A phenylalanine on a short helix sits in the middle of this site on the thiamine biosynthesis protein ThiS from Chitinophaga, with a strand to one side and a glutamine-bearing loop to the other. The binder is a nanobody.

Target sequence: MEIHVNNKLYAVEQGATLATLLQFIQIPSTKGIAIAVNDQVIPKRSWDNVSLSPSDQVTIIRATQGG

Starting nanobody: QVQLVESGGGLVQAGGSLRLSCAASGNISSNYNVGWYRQTPGSQRELVATIQYSKYYDAGNTNYVDSVKGRFTISGDNAKNTVYLQMSSLKPEDTAVYYCNLNTMSAATRKVYSYWGQGTQVTVSS

Here is the predicted structure of the unmutated complex.
């Protein structure tokens, strides 16, 4: 299936979660990032349990604030 | 199992060029993501560039960290199961051990399998 990550198209397997997506695409660090799927922020504790669907819009944001 | 072998490292003067190769062997799924990383002593491995291959397109999505944009080019030859990092306008701060990483995802297990090469040294002298 195909999804978008920060406006780039990625091919992943059916049943991919946010956690497996991040590992697959080789994100440099998960520290200080926030992730939204279709404009809904997904808390880090839920990344293992959020399954992606075809054409999902994943937005990865690196927070620069200290807290 | 997938095995990765890096090559092409060496000593080069600042402003010079090198091409690194990452040859992959073994059973590789049709969807995989390859990254080049680098590491200096006492630091964590730093991502440099990634390229994705999939059954949907021949040319993969490429990504670069800001410090190498315009100087490094990641590419691949899917027929040879080989990914390249063309490094140009090299600087002394590019001196590091360069590692190739390949990630694949299994539809059956929903797991990501990650494979690393042994690394190749790049030294850029002033």
């Amino acid at each position: 299936m195909e999804i978008h990550v920060n406006n780039k198209l990625y091919a992943v397997e059916q049943g991919a979660t946010l956690a497996t997506l991040l590992q697959f695409i080789q994100i440099p660090s998960t520290k200080g990032i926030a992730i939204a799927v279709n404009d809904q922020v997904i808390p880090k504790r839920s990344w293992d349990n959020v399954s992606l669907s075809p054409s999902d819009q994943v937005t990865i944001i690196r927070a620069t604030q200290g807290g | 199992q997938v095995q990765l072998v890096e090559s092409g490292g060496g000593l080069v003067q600042a402003g010079g060029s090198l091409r690194l190769s990452c040859a992959a062997s073994g059973n590789i799924s049709s969807n995989y993501n390859v990254g080049w990383y680098r590491q200096t002593p006492g630091s964590q491995r730093e991502l440099v560039a990634t390229i994705q291959y999939s059954k949907y397109y021949d040319a993969g999505n490429t990504n670069y960290v800001d410090s190498v944009k315009g100087r490094f080019t990641i590419s691949g030859d899917n027929a040879k199961n080989t990914v390249y990092l063309q490094m140009s306008s090299l600087k002394p701060e590019d001196t590091a051990v360069y590692y190739c990483n390949l990630n694949t995802m299994s539809a059956a297990t929903r797991k990501v399998y990650s494979y690393w090469g042994q690394g190749t040294q790049v030294t850029v002298s002033s």

Residues are numbered sequentially along each chain, without an antibody numbering scheme. All structures and outcomes here come from comparing computed models, and none is measured.

That phenylalanine is the target's Phe24, and all three of the nanobody's binding loops, CDR1, CDR2 and CDR3, meet it in the starting model. CDR2 and the neighbouring framework also lie along the target's strand from Lys8 to Ala11, while CDR3 covers the helix and the loop leading into it. Just past the helix, the target's Gln26 sits among residues from each binding loop.

## Gly35Asn

What happens when the nanobody's Gly35, in CDR1, gains a polar side chain through Gly35Asn?

Prediction: The swap is expected to hurt. Gly35 only grazes the target's Gln26, and the mutant cannot be placed reliably, so its contacts are unknown. Glycine has no side chain, and there may be little room for one here. The starting design stays.

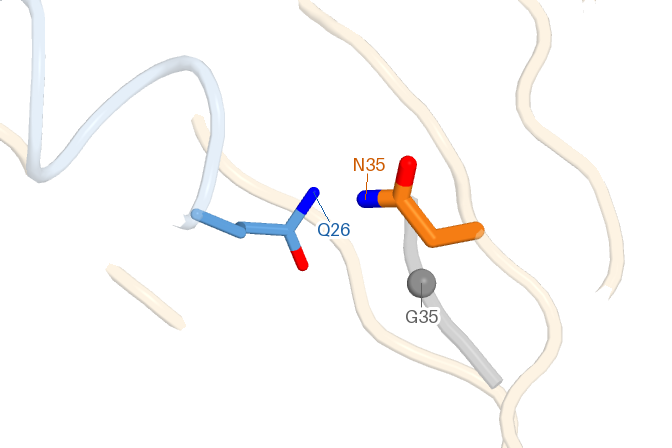
Gly35Asn beside the target's Gln26, with the old residue in gray, the new in orange and the target's residues in blue. Only one of the repeated predictions is pictured each time, with dashes for its possible hydrogen bonds; the text follows the consensus of the predictions, so the two can differ.

## Tyr57Lys

Does Tyr57Lys, which trades a CDR2 ring for a positive charge, make a difference?

Prediction: Binding is expected to stay about the same. Tyr57 brushes the target's Glu2 and Leu9, whereas lysine brushes only Leu9 and forms no salt bridge with the glutamate. The binder's Tyr56 also stops resting against the target's Glu2 and Ala11, at no evident cost. The swap is not kept.

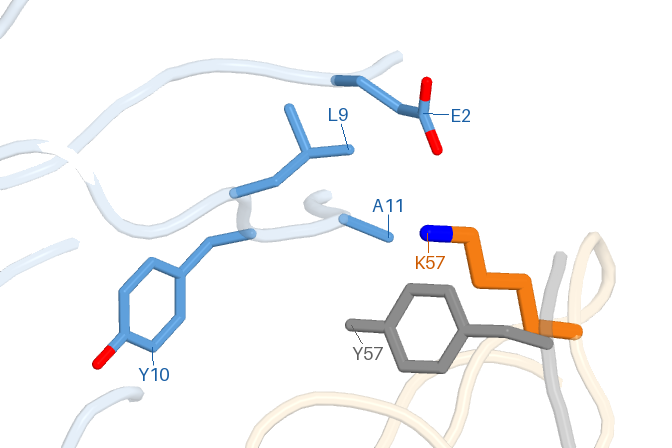
Tyr57Lys with the target's Glu2, Leu9, Tyr10 and Ala11.

## Tyr56Trp

What about a larger ring next door in CDR2, with Tyr56Trp?

Prediction: No real change is expected. Tyr56 lies against the target's Glu2 and Ala11, but the mutant's placement is too uncertain to say what tryptophan does there. The starting design remains the best so far.

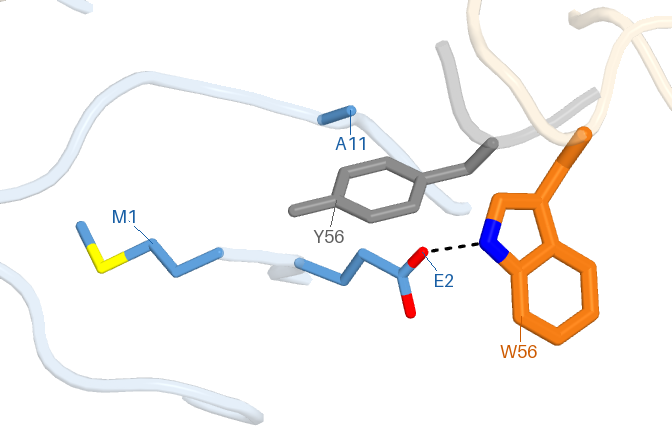
Tyr56Trp near the target's Met1, Glu2 and Ala11.

## Gly35Asp

Back in CDR1, how does an acidic side chain fare in Gly35Asp?

Prediction: This mutant is predicted to bind more weakly. No dependable model shows what replaces glycine's light touch on the target's Gln26. Since neutral asparagine is also unfavourable, size is a likelier shared cause than charge. Gly35 is retained.

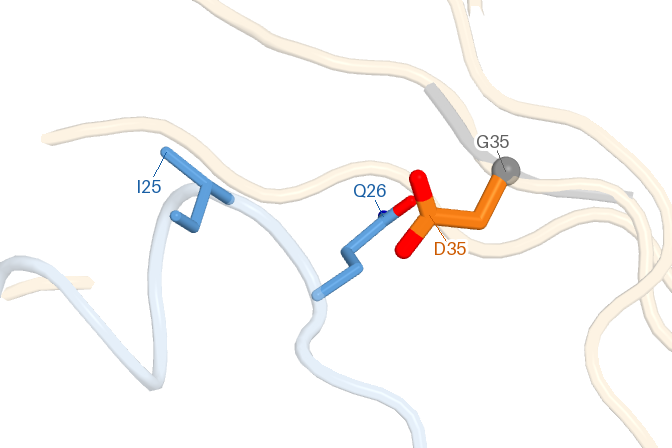
Gly35Asp laid onto the earlier design's pose, with the target's Ile25 and Gln26.

## Arg110Gly

What follows when Arg110Gly removes a long, charged side chain from CDR3?

Prediction: The swap is expected to help. Arg110 skims the target's Gly15 and Thr20, and glycine skims these along with Gln14 and Ala16. All these contacts are faint, but a small, flexible residue may let CDR3 settle closer to the target's loop. This mutant becomes the best design so far.

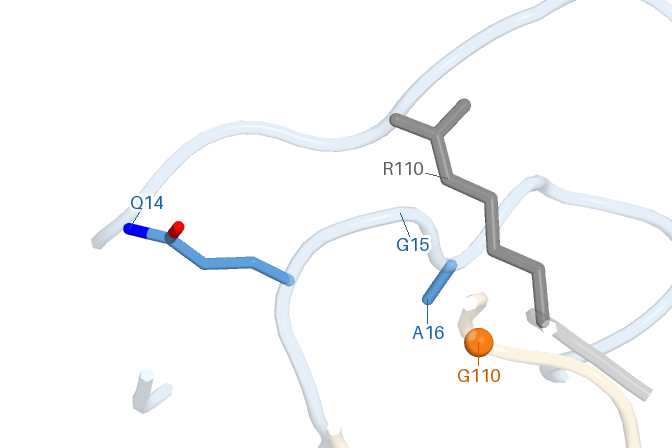
Arg110Gly alongside the target's Gln14, Gly15 and Ala16.

## Gln52Phe

How does Gln52Phe, an aromatic ring in place of a CDR2 amide, affect the design?

Prediction: Tighter binding is predicted. Gln52 leans on the target's Tyr10 and hydrogen-bonds to the backbone of Ala11. Phenylalanine gives up that bond and nestles against Tyr10, Ala11 and Phe24, spanning strand and helix. Burying a ring among these side chains plausibly outweighs both that loss and the loss of a hydrogen bond from the binder's Tyr37 to the target's Gln26. Phe52 is carried forward.

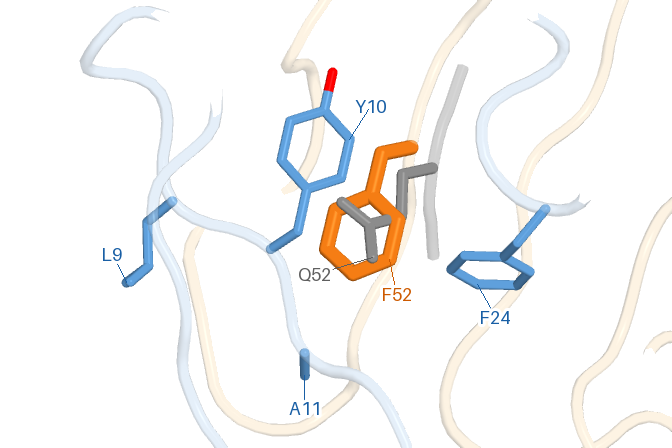
Gln52Phe among the target's Leu9, Tyr10, Ala11 and Phe24.

## Tyr53Ser

Does it matter if the next CDR2 residue shrinks, as in Tyr53Ser?

Prediction: The mutant is predicted to bind more tightly. Neither tyrosine nor serine holds a lasting contact with the target. Elsewhere, the binder's Asn33 now hydrogen-bonds to the target's Gln26 through its side chain instead of its backbone, but the contacts do not clearly explain the gain. Ser53 joins Gly110 and Phe52 in the best design so far.

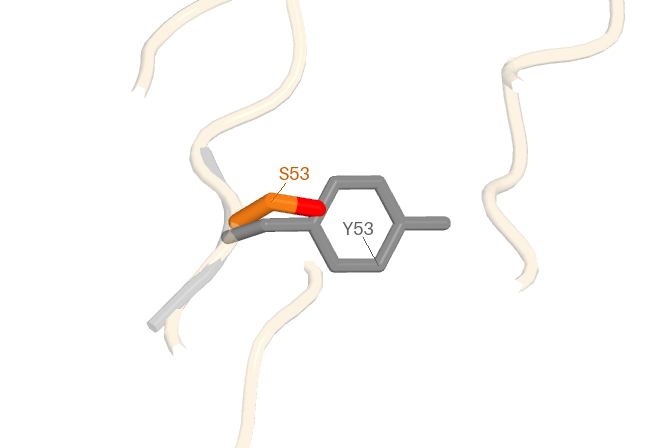
Tyr53Ser, with no target residue close enough to be drawn.

## Tyr32Ser and Met105Leu

What comes of pairing Tyr32Ser in CDR1 with Met105Leu in CDR3?

Prediction: Together they are expected to hurt badly. The binder's position 32 grazes the target's Phe24 either way. Met105, however, fits among the target's Val12, Glu13, Ala16, Thr20 and Phe24, and leucine keeps only Ala16 and Thr20. Hydrogen bonds to the target's Gln26 and Lys8 also shift. The lost packing is a plausible cause, though this mutant cannot separate the swaps. Both are dropped.

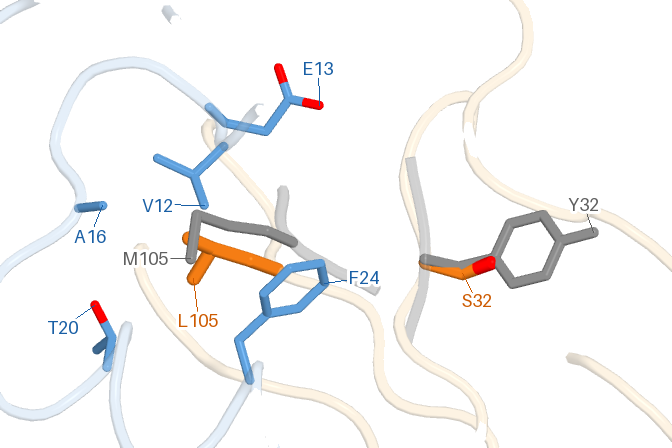
Met105Leu and Tyr32Ser with the target's Val12, Glu13, Ala16, Thr20 and Phe24.

## Met105Lys

Lysine is long and unbranched like methionine, but charged, so how does Met105Lys fare?

Prediction: Much weaker binding is predicted. The mutant has no trustworthy placement to compare with methionine's fit between the target's loop and helix. Burying a charge in that largely nonpolar hollow is probably costly, even with the target's Glu13 nearby. Met105 stays.

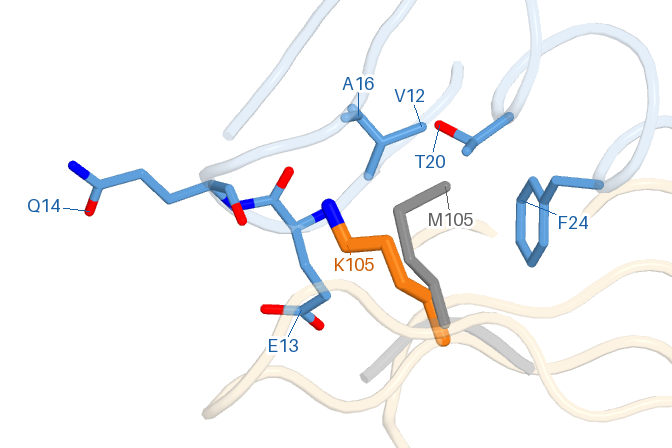
Met105Lys laid onto the earlier design's pose, with the target's Val12, Glu13, Gln14, Ala16, Thr20 and Phe24.

## Asn33Ala and Gly35Thr

What if one CDR1 residue shrinks while another grows, through Asn33Ala and Gly35Thr?

Prediction: This mutant is predicted to bind far more weakly. Beforehand, Asn33 rests on the target's Phe24 and Ile25, and both its side chain and the backbone of Gly35 hydrogen-bond to the target's Gln26. The new arrangement is uncertain. Crowding at position 35 would fit the earlier mutants there, but trimming Asn33 could matter too. Neither swap is kept.

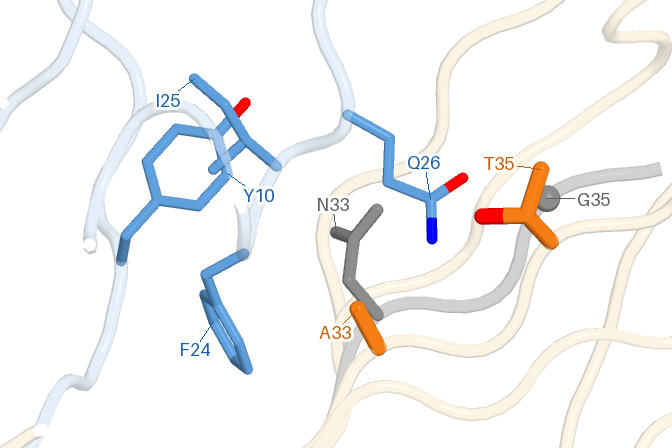
Asn33Ala and Gly35Thr near the target's Tyr10, Phe24, Ile25 and Gln26.

## Phe52Arg

How does the site respond to Phe52Arg, which puts a charged hydrogen-bond donor into CDR2?

Prediction: The swap is expected to hurt a great deal. Arginine still lies against the target's Tyr10 and adds a hydrogen bond to the backbone of Leu9, but loses phenylalanine's packing with Ala11 and Phe24. New bonds from the binder's Asn31 and Asn33 to the target's backbone do not rescue it. As with glutamine here, hydrogen bonding seems a poor substitute for a nonpolar ring, and Phe52 remains.

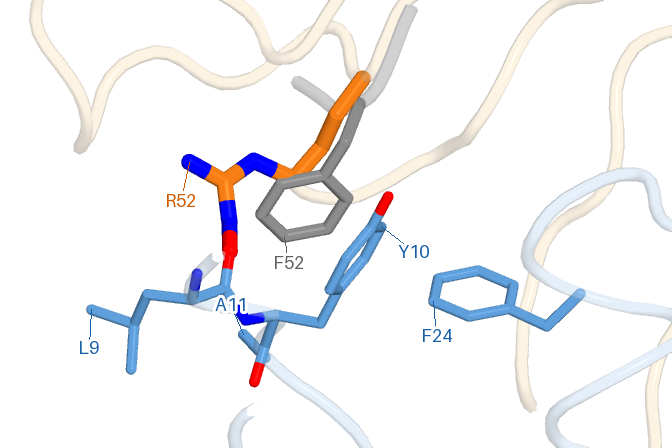
Phe52Arg with the target's Leu9, Tyr10, Ala11 and Phe24.

## Met105Leu

What does Met105Leu do by itself, with the binder's Tyr32 left in place?

Prediction: The mutant is predicted to bind more weakly. Leucine touches the target's Glu13, Ala16 and Thr20 but loses Val12 and Phe24, probably because its shorter, branched chain cannot follow methionine's path. A new hydrogen bond from the binder's Asn31 to the target's Glu13 does not make up for it. The setback is smaller than for the earlier pair, suggesting that Tyr32Ser contributes there. Methionine is retained.

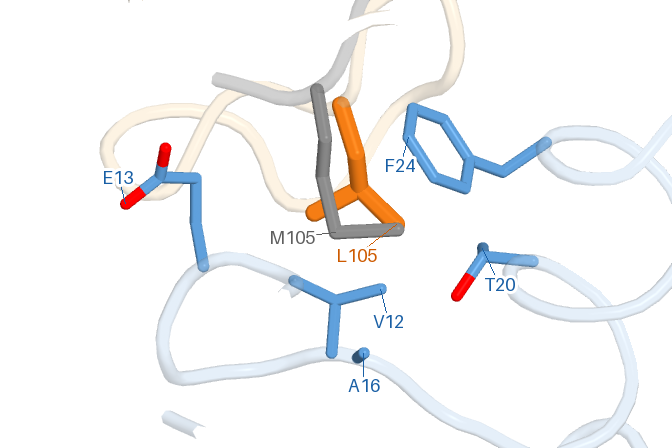
Met105Leu among the target's Val12, Glu13, Ala16, Thr20 and Phe24.

## Asn33Val and Asn103Arg

What happens when two asparagines change at once, with Asn33Val in CDR1 and Asn103Arg in CDR3?

Prediction: The pair is expected to help. Val33 keeps asparagine's packing against the target's Phe24 and Ile25, extends it to Gln26, and bonds to Gln26 through its backbone instead of its side chain. Arg103 preserves the hydrogen bond to the backbone of the target's Gln23 and the contact with Gln26, but leaves Phe24.

The target's Gln26 also regains its bond with the binder's Tyr37, while losing its bond to Gly35 and its packing with Thr50. Valine may suit the nonpolar end of the helix, but neither swap can be credited alone. Both enter the best design so far.

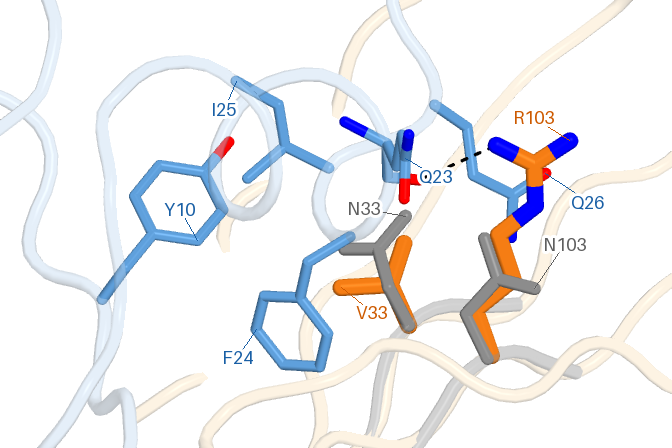
Asn33Val and Asn103Arg with the target's Tyr10, Gln23, Phe24, Ile25 and Gln26.

## Ala108Ser

Does adding a hydroxyl to CDR3 through Ala108Ser change anything?

Prediction: The swap is expected to be neutral. Neither residue stays in contact with the target, so the hydroxyl appears to have no partner there. Ala108 stays.

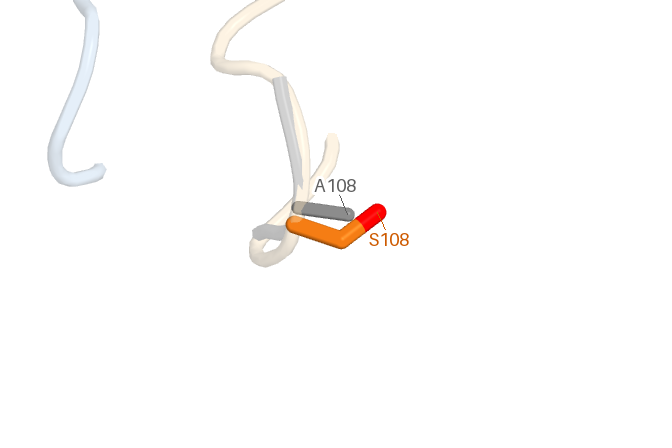
Ala108Ser, with no target residue near enough to show.

## Phe52Val and Arg103Phe

What if CDR2 loses a ring and CDR3 gains one, through Phe52Val and Arg103Phe?

Prediction: Far weaker binding is predicted. The swaps remove both the ring that meets the target's Tyr10, Ala11 and Phe24 and the arginine that meets Gln23 and Gln26. Valine may be too short to span strand and helix, but the mutant cannot be positioned with confidence, and either swap could be responsible. Both are discarded.

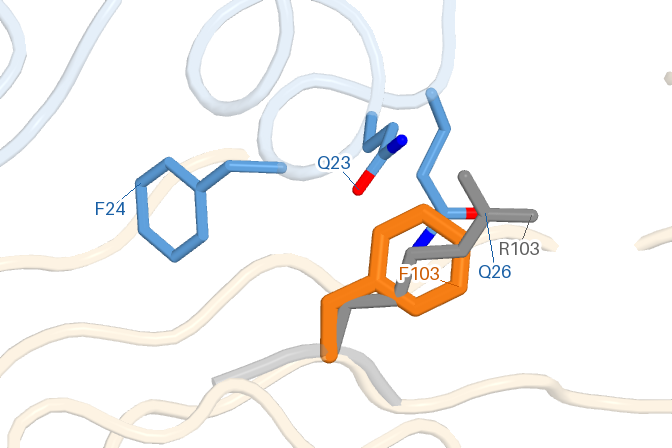
Arg103Phe laid onto the earlier design's pose, with the target's Gln23, Phe24 and Gln26.

## Thr104Ala

How does trimming a CDR3 threonine with Thr104Ala turn out?

Prediction: Binding is expected to be essentially unchanged. Threonine and alanine each just brush the target's Phe24, so the extra atoms seem to add little at the interface. The swap is not adopted.

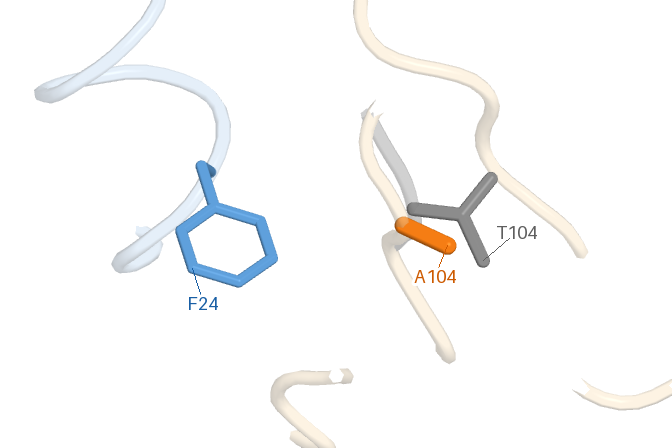
Thr104Ala beside the target's Phe24.

## The resulting design

The best design overall carries Asn33Val, Gln52Phe, Tyr53Ser, Asn103Arg and Arg110Gly. It is predicted to bind much more tightly than the starting nanobody, with moderate confidence in the modelled interface.

Final nanobody: QVQLVESGGGLVQAGGSLRLSCAASGNISSNYVVGWYRQTPGSQRELVATIFSSKYYDAGNTNYVDSVKGRFTISGDNAKNTVYLQMSSLKPEDTAVYYCNLRTMSAATGKVYSYWGQGTQVTVSS

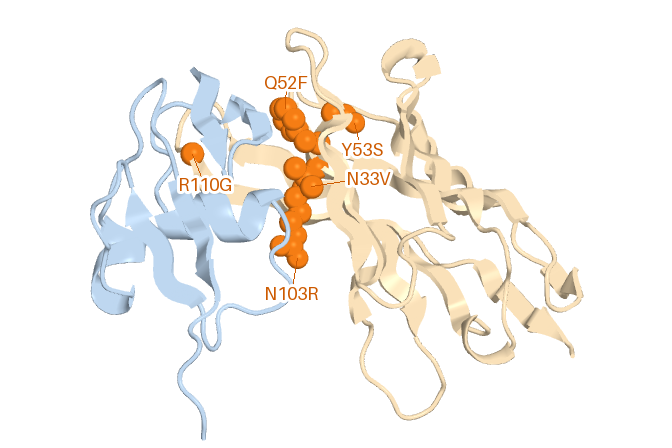
The whole final complex, with the target in pale blue, the binder in pale orange and the side chains that differ from the start as orange spheres.

The predictions favor a binder that surrounds the target's Phe24 with well-fitting nonpolar side chains. At binder position 52, that means phenylalanine, which also reaches the target's Tyr10 and Ala11. At 105 it means methionine, long and flexible enough to extend to the target's Val12. The binder's Val33 and Val112 add packing along the helix, although valine at 33 is supported only in combination with Arg103.

Polar contacts border this core in the model. The binder's Tyr37, Asn101 and Val33 backbone hydrogen-bond to the target's Gln26, and Arg103 bonds to the backbone of the target's Gln23. Framework residues Asn61 to Asn63 hold the target's strand from Lys8 to Tyr10, though no mutant tests them. Away from the core, the predictions prefer glycine at 110 and serine at 53, for less certain reasons, and are indifferent to the swaps tried at 56, 57, 104 and 108.

What the predictions disfavor in the binder is a positive charge at 52 or 105, a branched leucine in place of Met105, and, in every form tried, a side chain at position 35.